Q: A phenylalanine juts from a helix of our target, a tetratricopeptide repeat protein. How does the starting design, a 63-residue minibinder, fit around it?

Target: MEINENIQVERNLKAIEFEKAGEIEKAIALYEENSNEGFKGNHSYDRLATIYKNQNDIDNEIRILEKAILIYEEITLEDRLEGMPKLFRFKNRLEKALQTKALLAKQKKKKL

Starting binder: SGITDEDLQAVYDIFEEVVAAKKAGKKIDKAAVRAKLKKYMKKASKVTKDLGEETLEILLNAR

Here is the predicted structure of the unmutated complex.
Amino acid sequence: MEINENIQVERNLKAIEFEKAGEIEKAIALYEENSNEGFKGNHSYDRLATIYKNQNDIDNEIRILEKAILIYEEITLEDRLEGMPKLFRFKNRLEKALQTKALLAKQKKKKL
Amino acid sequence: SGITDEDLQAVYDIFEEVVAAKKAGKKIDKAAVRAKLKKYMKKASKVTKDLGEETLEILLNAR
Repeated sequence: MEINENIQVERNLKAIEFEKAGEIEKAIALYEENSNEGFKGNHSYDRLATIYKNQNDIDNEIRILEKAILIYEEITLEDRLEGMPKLFRFKNRLEKALQTKALLAKQKKKKL
Repeated sequence: SGITDEDLQAVYDIFEEVVAAKKAGKKIDKAAVRAKLKKYMKKASKVTKDLGEETLEILLNAR
């Protein structure tokens, strides 16, 4: 019986309802609880990375993508079919986020 | 510069189709799938091309 998994699924469901209601910070808090517990699934990391991207919070976007990659490297070791498509996507999203961060740092330098 | 969001989604769809076929025990025309991936990744960076090709090979050879 996987008690933590059931709680994590319930958090995702509640966070989805908070997102629908426009209560984004409450949704973030629940998804971050799942991330902190090492949730072995896609949804929490996918939503956190998207929310932080939409908020232009590049550092938190990168942090979550790096966590997701660690989780999916573990999943991929156990099941390549389950893990590899999501791992590819998270790695691509991280590459793009890092390019954006480098561009923003370059633009700030120019303004100074 | 680089891969468009539409082409990246097409790459994703290729991977999910291979996974679905493998789970269903269906035959996969590996040469056709490799060619399709190459087409959509034409404008991707070398890093993304290499990762995508590695990902496809892992999926094609998984049980």

A: Every structure and binding change here is a computational prediction, not an observation. That ring is target Phe88, surrounded by binder Leu8, Val11, Tyr12 and Phe15 from helix 1 and Leu51 from helix 3. Both helices also cover a greasy patch of target Leu81, Met84 and Pro85. At the rim, binder Asp5 and Glu16 form salt bridges with target Lys96 and Lys86, respectively.

Q: What does the first step, p.Gly2Glu/p.Leu51Arg, do to the binder?

A: It is predicted to be advantageous, and the result becomes the current lead. Arg51 keeps leucine's contacts with target Phe88 and Lys91 and adds a salt bridge to target Glu95, though binder Leu8 slips off Phe88. Loop position 2 has no lasting contact before or after. Arginine's greasy stem and charged tip plausibly suit this spot, but neither swap is tested alone.

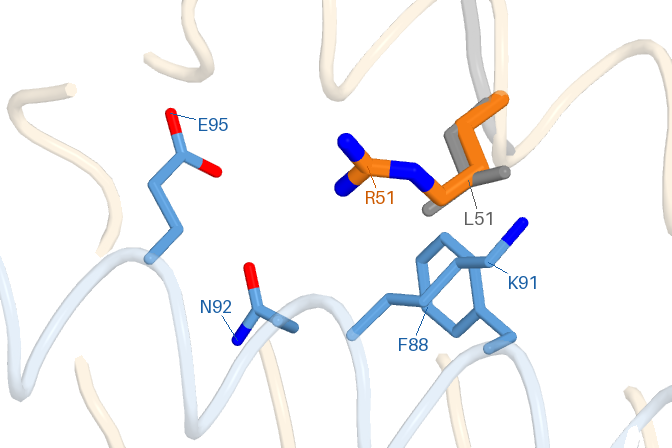
Binder p.Leu51Arg, old side chain gray and new orange, with target Phe88, Lys91 and Glu95 in blue. Each close-up shows one of several predicted models, with close polar atoms joined by dashes; the text counts only contacts that most of the models share.

Q: What about p.Tyr12Gln/p.Glu16Gly, both in helix 1?

A: The modelled interaction gets much weaker. Gln12 still meets target Arg89 but trades Phe88 for Pro85, and Gly16 cannot pair with target Lys86. Binder Val19 leaves Pro85, while binder Ile3 gains a backbone hydrogen bond to target Lys96. Lost aromatic surface and glycine's tendency to loosen helices may both contribute.

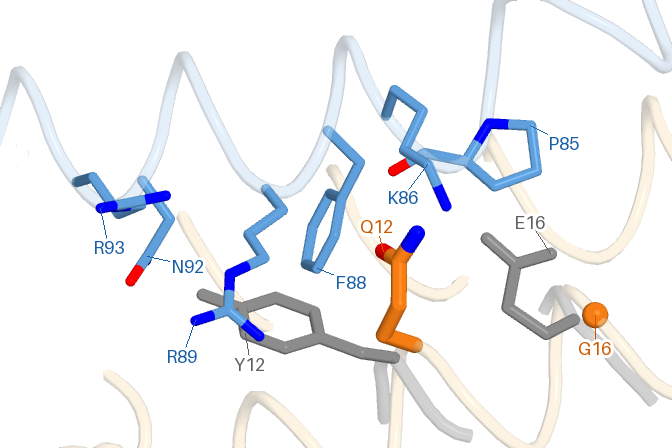
Binder p.Tyr12Gln/p.Glu16Gly with target Pro85, Lys86, Phe88 and Arg89.

Q: And p.Leu8His/p.Val19Trp, along the same helix?

A: This pair underperforms badly in silico. In the current lead, Leu8 only grazes target Asn92 and Lys96, and Val19 rests against target Leu81 and Pro85. The variant cannot be placed reliably, so its contacts are unknown. Tryptophan may be too bulky, or histidine too polar.

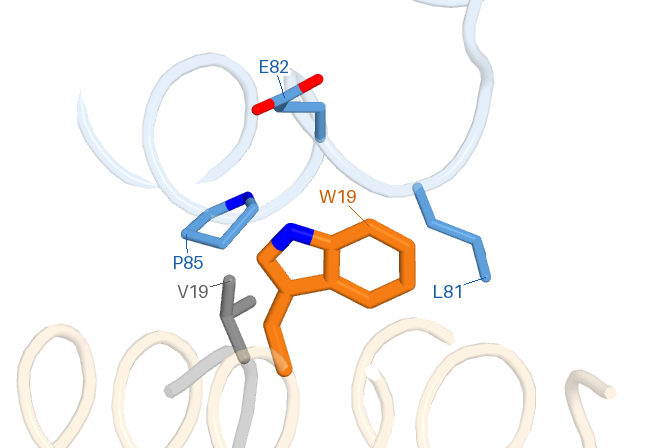
Binder p.Val19Trp with target Leu81, Glu82 and Pro85.

Q: How does p.Asp5Ser/p.Leu59Tyr fare?

A: It is expected to be a far weaker binder, and no dependable bound arrangement emerges. Serine removes the charge facing target Lys96, while tyrosine puts a large, polar-tipped ring where Leu59, in helix 3, fits against target Leu81 and Pro85. Either could be responsible.

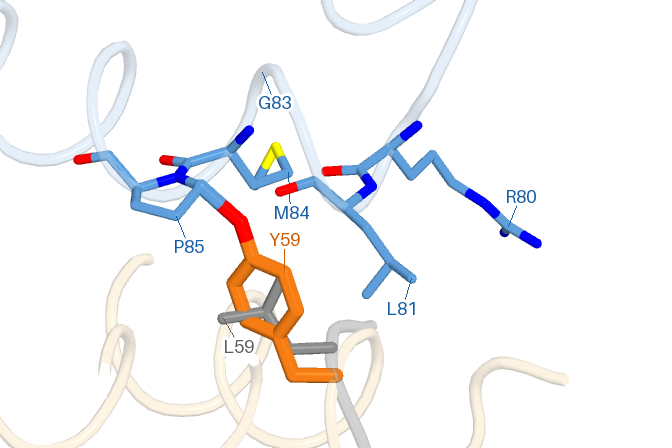
Binder p.Leu59Tyr with target Leu81, Met84 and Pro85.

Q: What happens with p.Glu16Asp/p.Leu59Pro?

A: That step is predicted to be severely damaging, leaving the binder's placement uncertain. Aspartate shortens the side chain that reaches target Lys86. Proline lacks the backbone hydrogen a helix relies on, so it may distort helix 3 beside target Leu81 and Pro85.

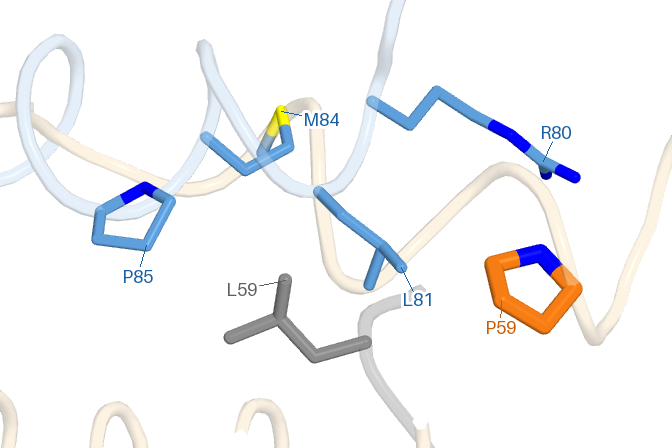
Binder p.Leu59Pro laid onto the earlier design's pose, with target Leu81, Met84 and Pro85.

Q: And p.Val11Ala/p.Phe15Trp, in the middle of helix 1?

A: Predicted binding is far weaker, with no trustworthy model of the complex. Val11 and Phe15 both lie against target Phe88 in the current lead, and Phe15 also covers target Pro85. Shrinking one and enlarging the other may spoil a close fit.

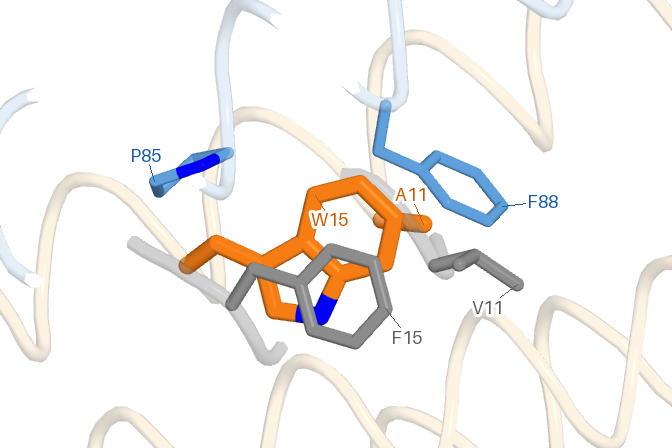
Binder p.Val11Ala/p.Phe15Trp with target Pro85 and Phe88.

Q: What does p.Glu16Asp do by itself?

A: It is predicted to be tolerated, with no clear gain, so the current lead keeps Glu16. Asp16 loses the salt bridge to target Lys86 and merely brushes target Pro85, which binder Val19 no longer covers. That bridge therefore seems dispensable, pointing to proline as the likelier problem in p.Glu16Asp/p.Leu59Pro.

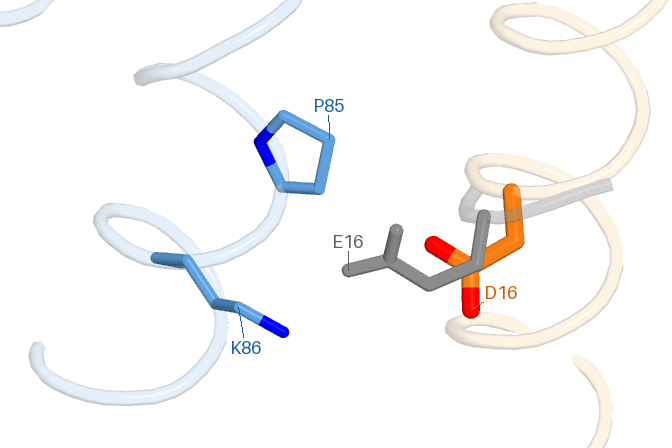
Binder p.Glu16Asp with target Pro85 and Lys86.

Q: How about p.Tyr12Glu/p.Arg51Ile?

A: The modelled interaction gets much weaker. Glu12 forms salt bridges with target Lys86 and Arg89 but leaves Phe88. Ile51 keeps target Phe88 while losing Lys91 and Glu95. Elsewhere, binder Leu8 regains Phe88, binder Thr48 hydrogen-bonds to target Asn92, and binder Leu59 leaves target Pro85. The new charge pairs apparently cannot repay the losses, perhaps because water competes for exposed charges.

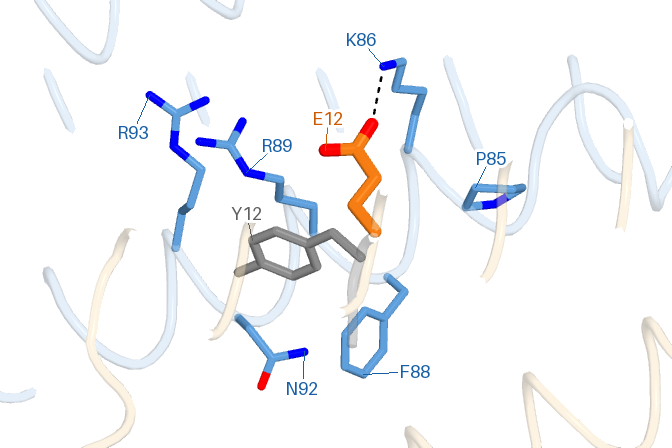
Binder p.Tyr12Glu with target Lys86, Phe88 and Arg89.

Q: What comes of p.Asp5Trp/p.Ala62Trp?

A: A much weaker binder is expected. Trp62, in the terminal loop, adds target Arg80 to alanine's contact with Leu81. Trp5, however, gives up the salt bridge to target Lys96 and finds no stable partner. That loss, or leaving large rings exposed, could outweigh the added contact.

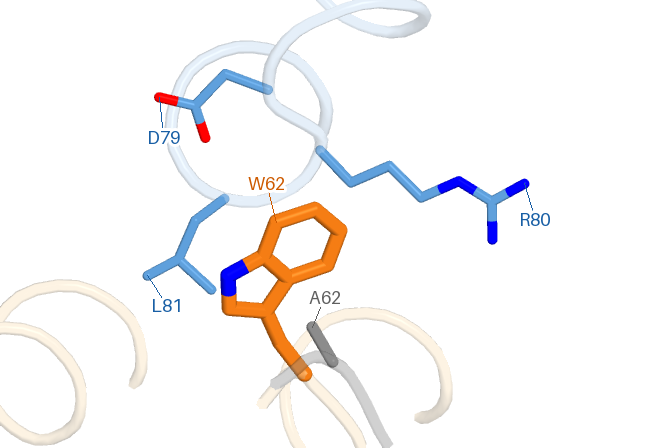
Binder p.Ala62Trp with target Asp79, Arg80 and Leu81.

Q: And p.Asp5Pro/p.Ile58Phe?

A: It underperforms the current lead in silico. Phe58, in helix 3, meets target Arg80 and Met84 just as isoleucine does, while Pro5 loses the link to target Lys96. This again suggests that Asp5 is useful, although the second swap prevents a firm conclusion.

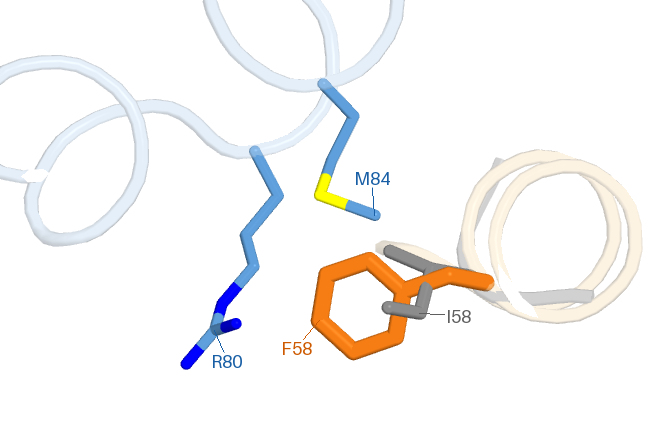
Binder p.Ile58Phe with target Arg80 and Met84.

Q: What about p.Gly52Glu, in helix 3?

A: This single swap is predicted to be highly damaging. Gly52 sits just within reach of target Phe88, and with glutamate there the binder has no convincing placement. Probably there is little room for a long, charged side chain beside the ring.

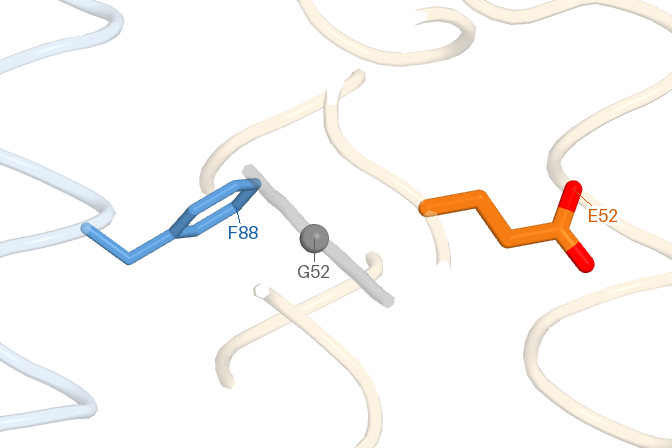
Binder p.Gly52Glu laid onto the earlier design's pose, with target Phe88.

Q: How does p.Phe15Met compare?

A: It outperforms the current lead in silico and is carried forward. Met15 touches the same target residues as phenylalanine, Pro85 and Phe88, so the contacts alone do not explain the gain. A flexible hydrophobic chain may settle between those rings more easily.

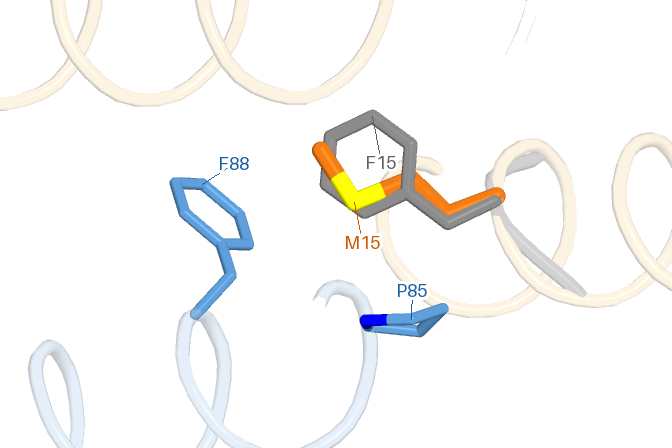
Binder p.Phe15Met with target Pro85 and Phe88.

Q: And p.Leu59Ile?

A: The modelled interaction is essentially unchanged, and Leu59 stays. Isoleucine keeps target Leu81 and Pro85 and adds Met84 without clear benefit. A hydrophobic side chain of about this size seems sufficient.

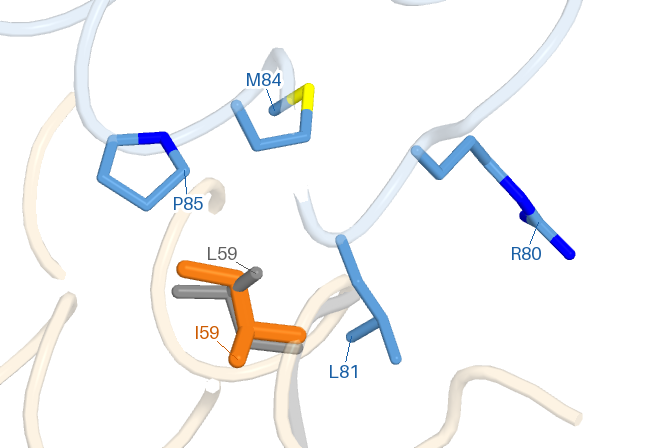
Binder p.Leu59Ile with target Leu81, Met84 and Pro85.

Q: What does p.Ile28Val/p.Val47Ile do?

A: This variant is expected to be a stronger binder and becomes the current lead. Neither position 28, in a loop, nor position 47, in helix 3, steadily touches the target before or after. The contacts offer no explanation, though a shift in the binder's own packing is possible.

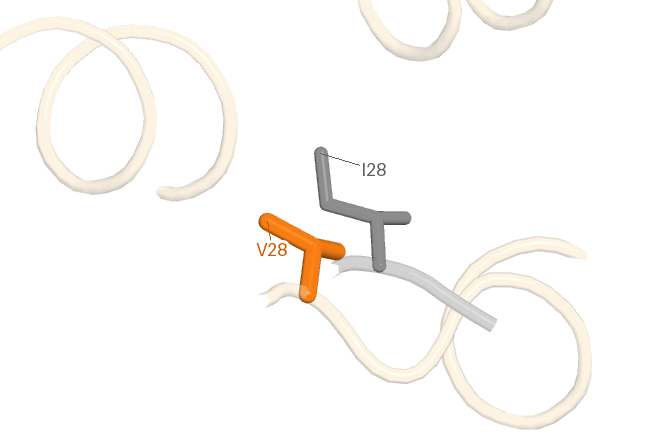
Binder p.Ile28Val, with no target residue near enough to draw.

Q: What about p.Ile47Val/p.Arg51Met?

A: The pair is predicted to be tolerated but no improvement, so Ile47 and Arg51 remain. Position 47 still makes no steady contact. Met51 exchanges the salt bridge to target Glu95 for packing against target Phe88 and Lys91, which Arg51 no longer makes in the current lead. Binder Thr48 also gains a hydrogen bond to target Asn92. These changes may roughly cancel.

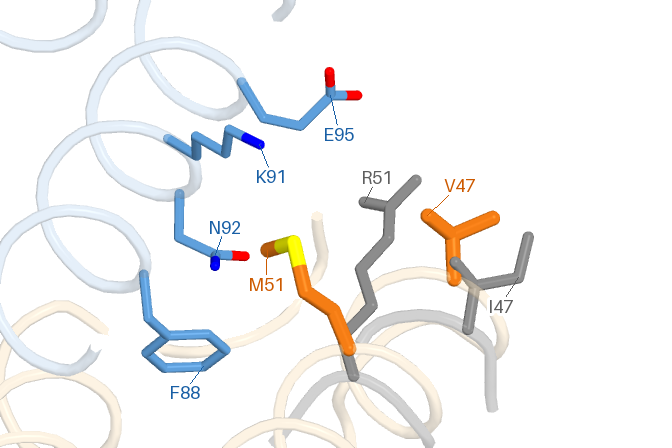
Binder p.Ile47Val/p.Arg51Met with target Phe88, Lys91, Asn92 and Glu95.

Q: How does p.Ser1Gln/p.Tyr12Met fare?

A: The modelled interaction gets weaker. At the binder's tip, Gln1 loses serine's faint contacts with target Asn92, Glu95 and Gln99. Met12 keeps tyrosine's present partners, target Pro85, Lys86 and Arg89. Binder Leu8 loses its hold on target Phe88, while binder Leu59 gains target Met84. Methionine may cover this surface less well than a flat ring, though its effect is not isolated.

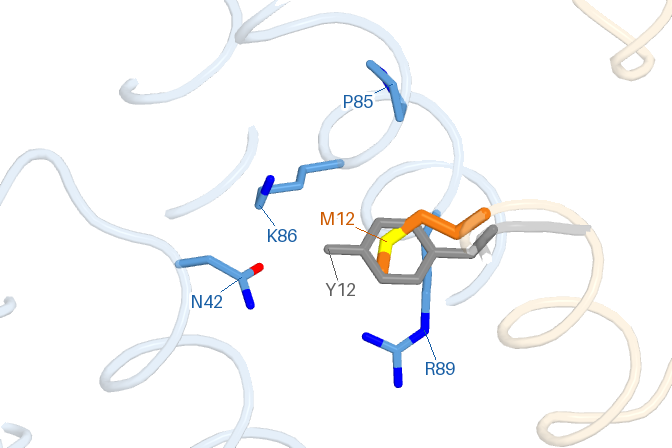
Binder p.Tyr12Met with target Asn42, Pro85, Lys86 and Arg89.

Q: And p.Ser1Gln/p.Tyr12Trp?

A: It underperforms by a wide margin in silico. Gln1 again has no steady partner, and Trp12 keeps target Pro85 and Arg89 but loses Lys86. Since this step and the previous one share Gln1, tryptophan appears to suit position 12 less than methionine does, perhaps because of its bulk.

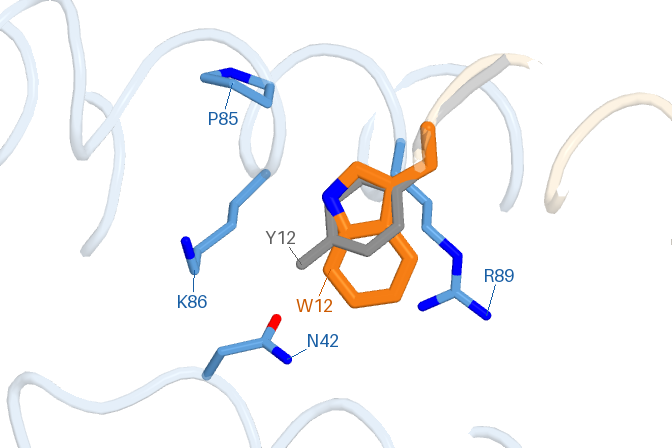
Binder p.Tyr12Trp with target Asn42, Pro85, Lys86 and Arg89.

Q: Which design comes out best overall?

A: The one carrying p.Gly2Glu/p.Phe15Met/p.Ile28Val/p.Val47Ile/p.Leu51Arg. It is expected to be a far stronger binder than the start, and its interface is modelled with confidence.

Final binder: SEITDEDLQAVYDIMEEVVAAKKAGKKVDKAAVRAKLKKYMKKASKITKDRGEETLEILLNAR

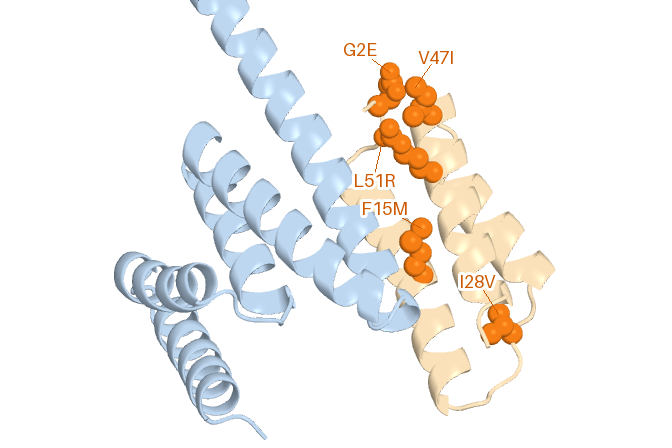
The whole final complex, target pale blue and binder pale orange, with side chains that differ from the start as orange spheres.

Q: So what does this target want from a binder?

A: The predictions favor a closely fitted hydrophobic center. Binder Leu8, Val11 and Met15 surround target Phe88, with methionine preferred to phenylalanine at 15. Binder Tyr12 lies across target Pro85, Lys86 and Arg89, and every variant replacing it fares worse, always alongside another swap. Binder Val19, Thr55, Ile58, Leu59 and Ala62 cover target Leu81, Met84 and Pro85 with small to medium side chains, and isoleucine also serves at 59.

At the rim, the favored design has complementary charges: binder Asp5 with target Lys53 and Lys96, binder Glu16 with target Lys86, binder Lys23 with target Glu82, and binder Arg51 with target Glu95. Asp5 looks worth keeping, whereas the bridges from 16 and 51 appear negotiable. The predictions argue against glutamate in place of Gly52 and, less directly, against proline or new glycine in the contact helices and larger aromatic rings along the interface.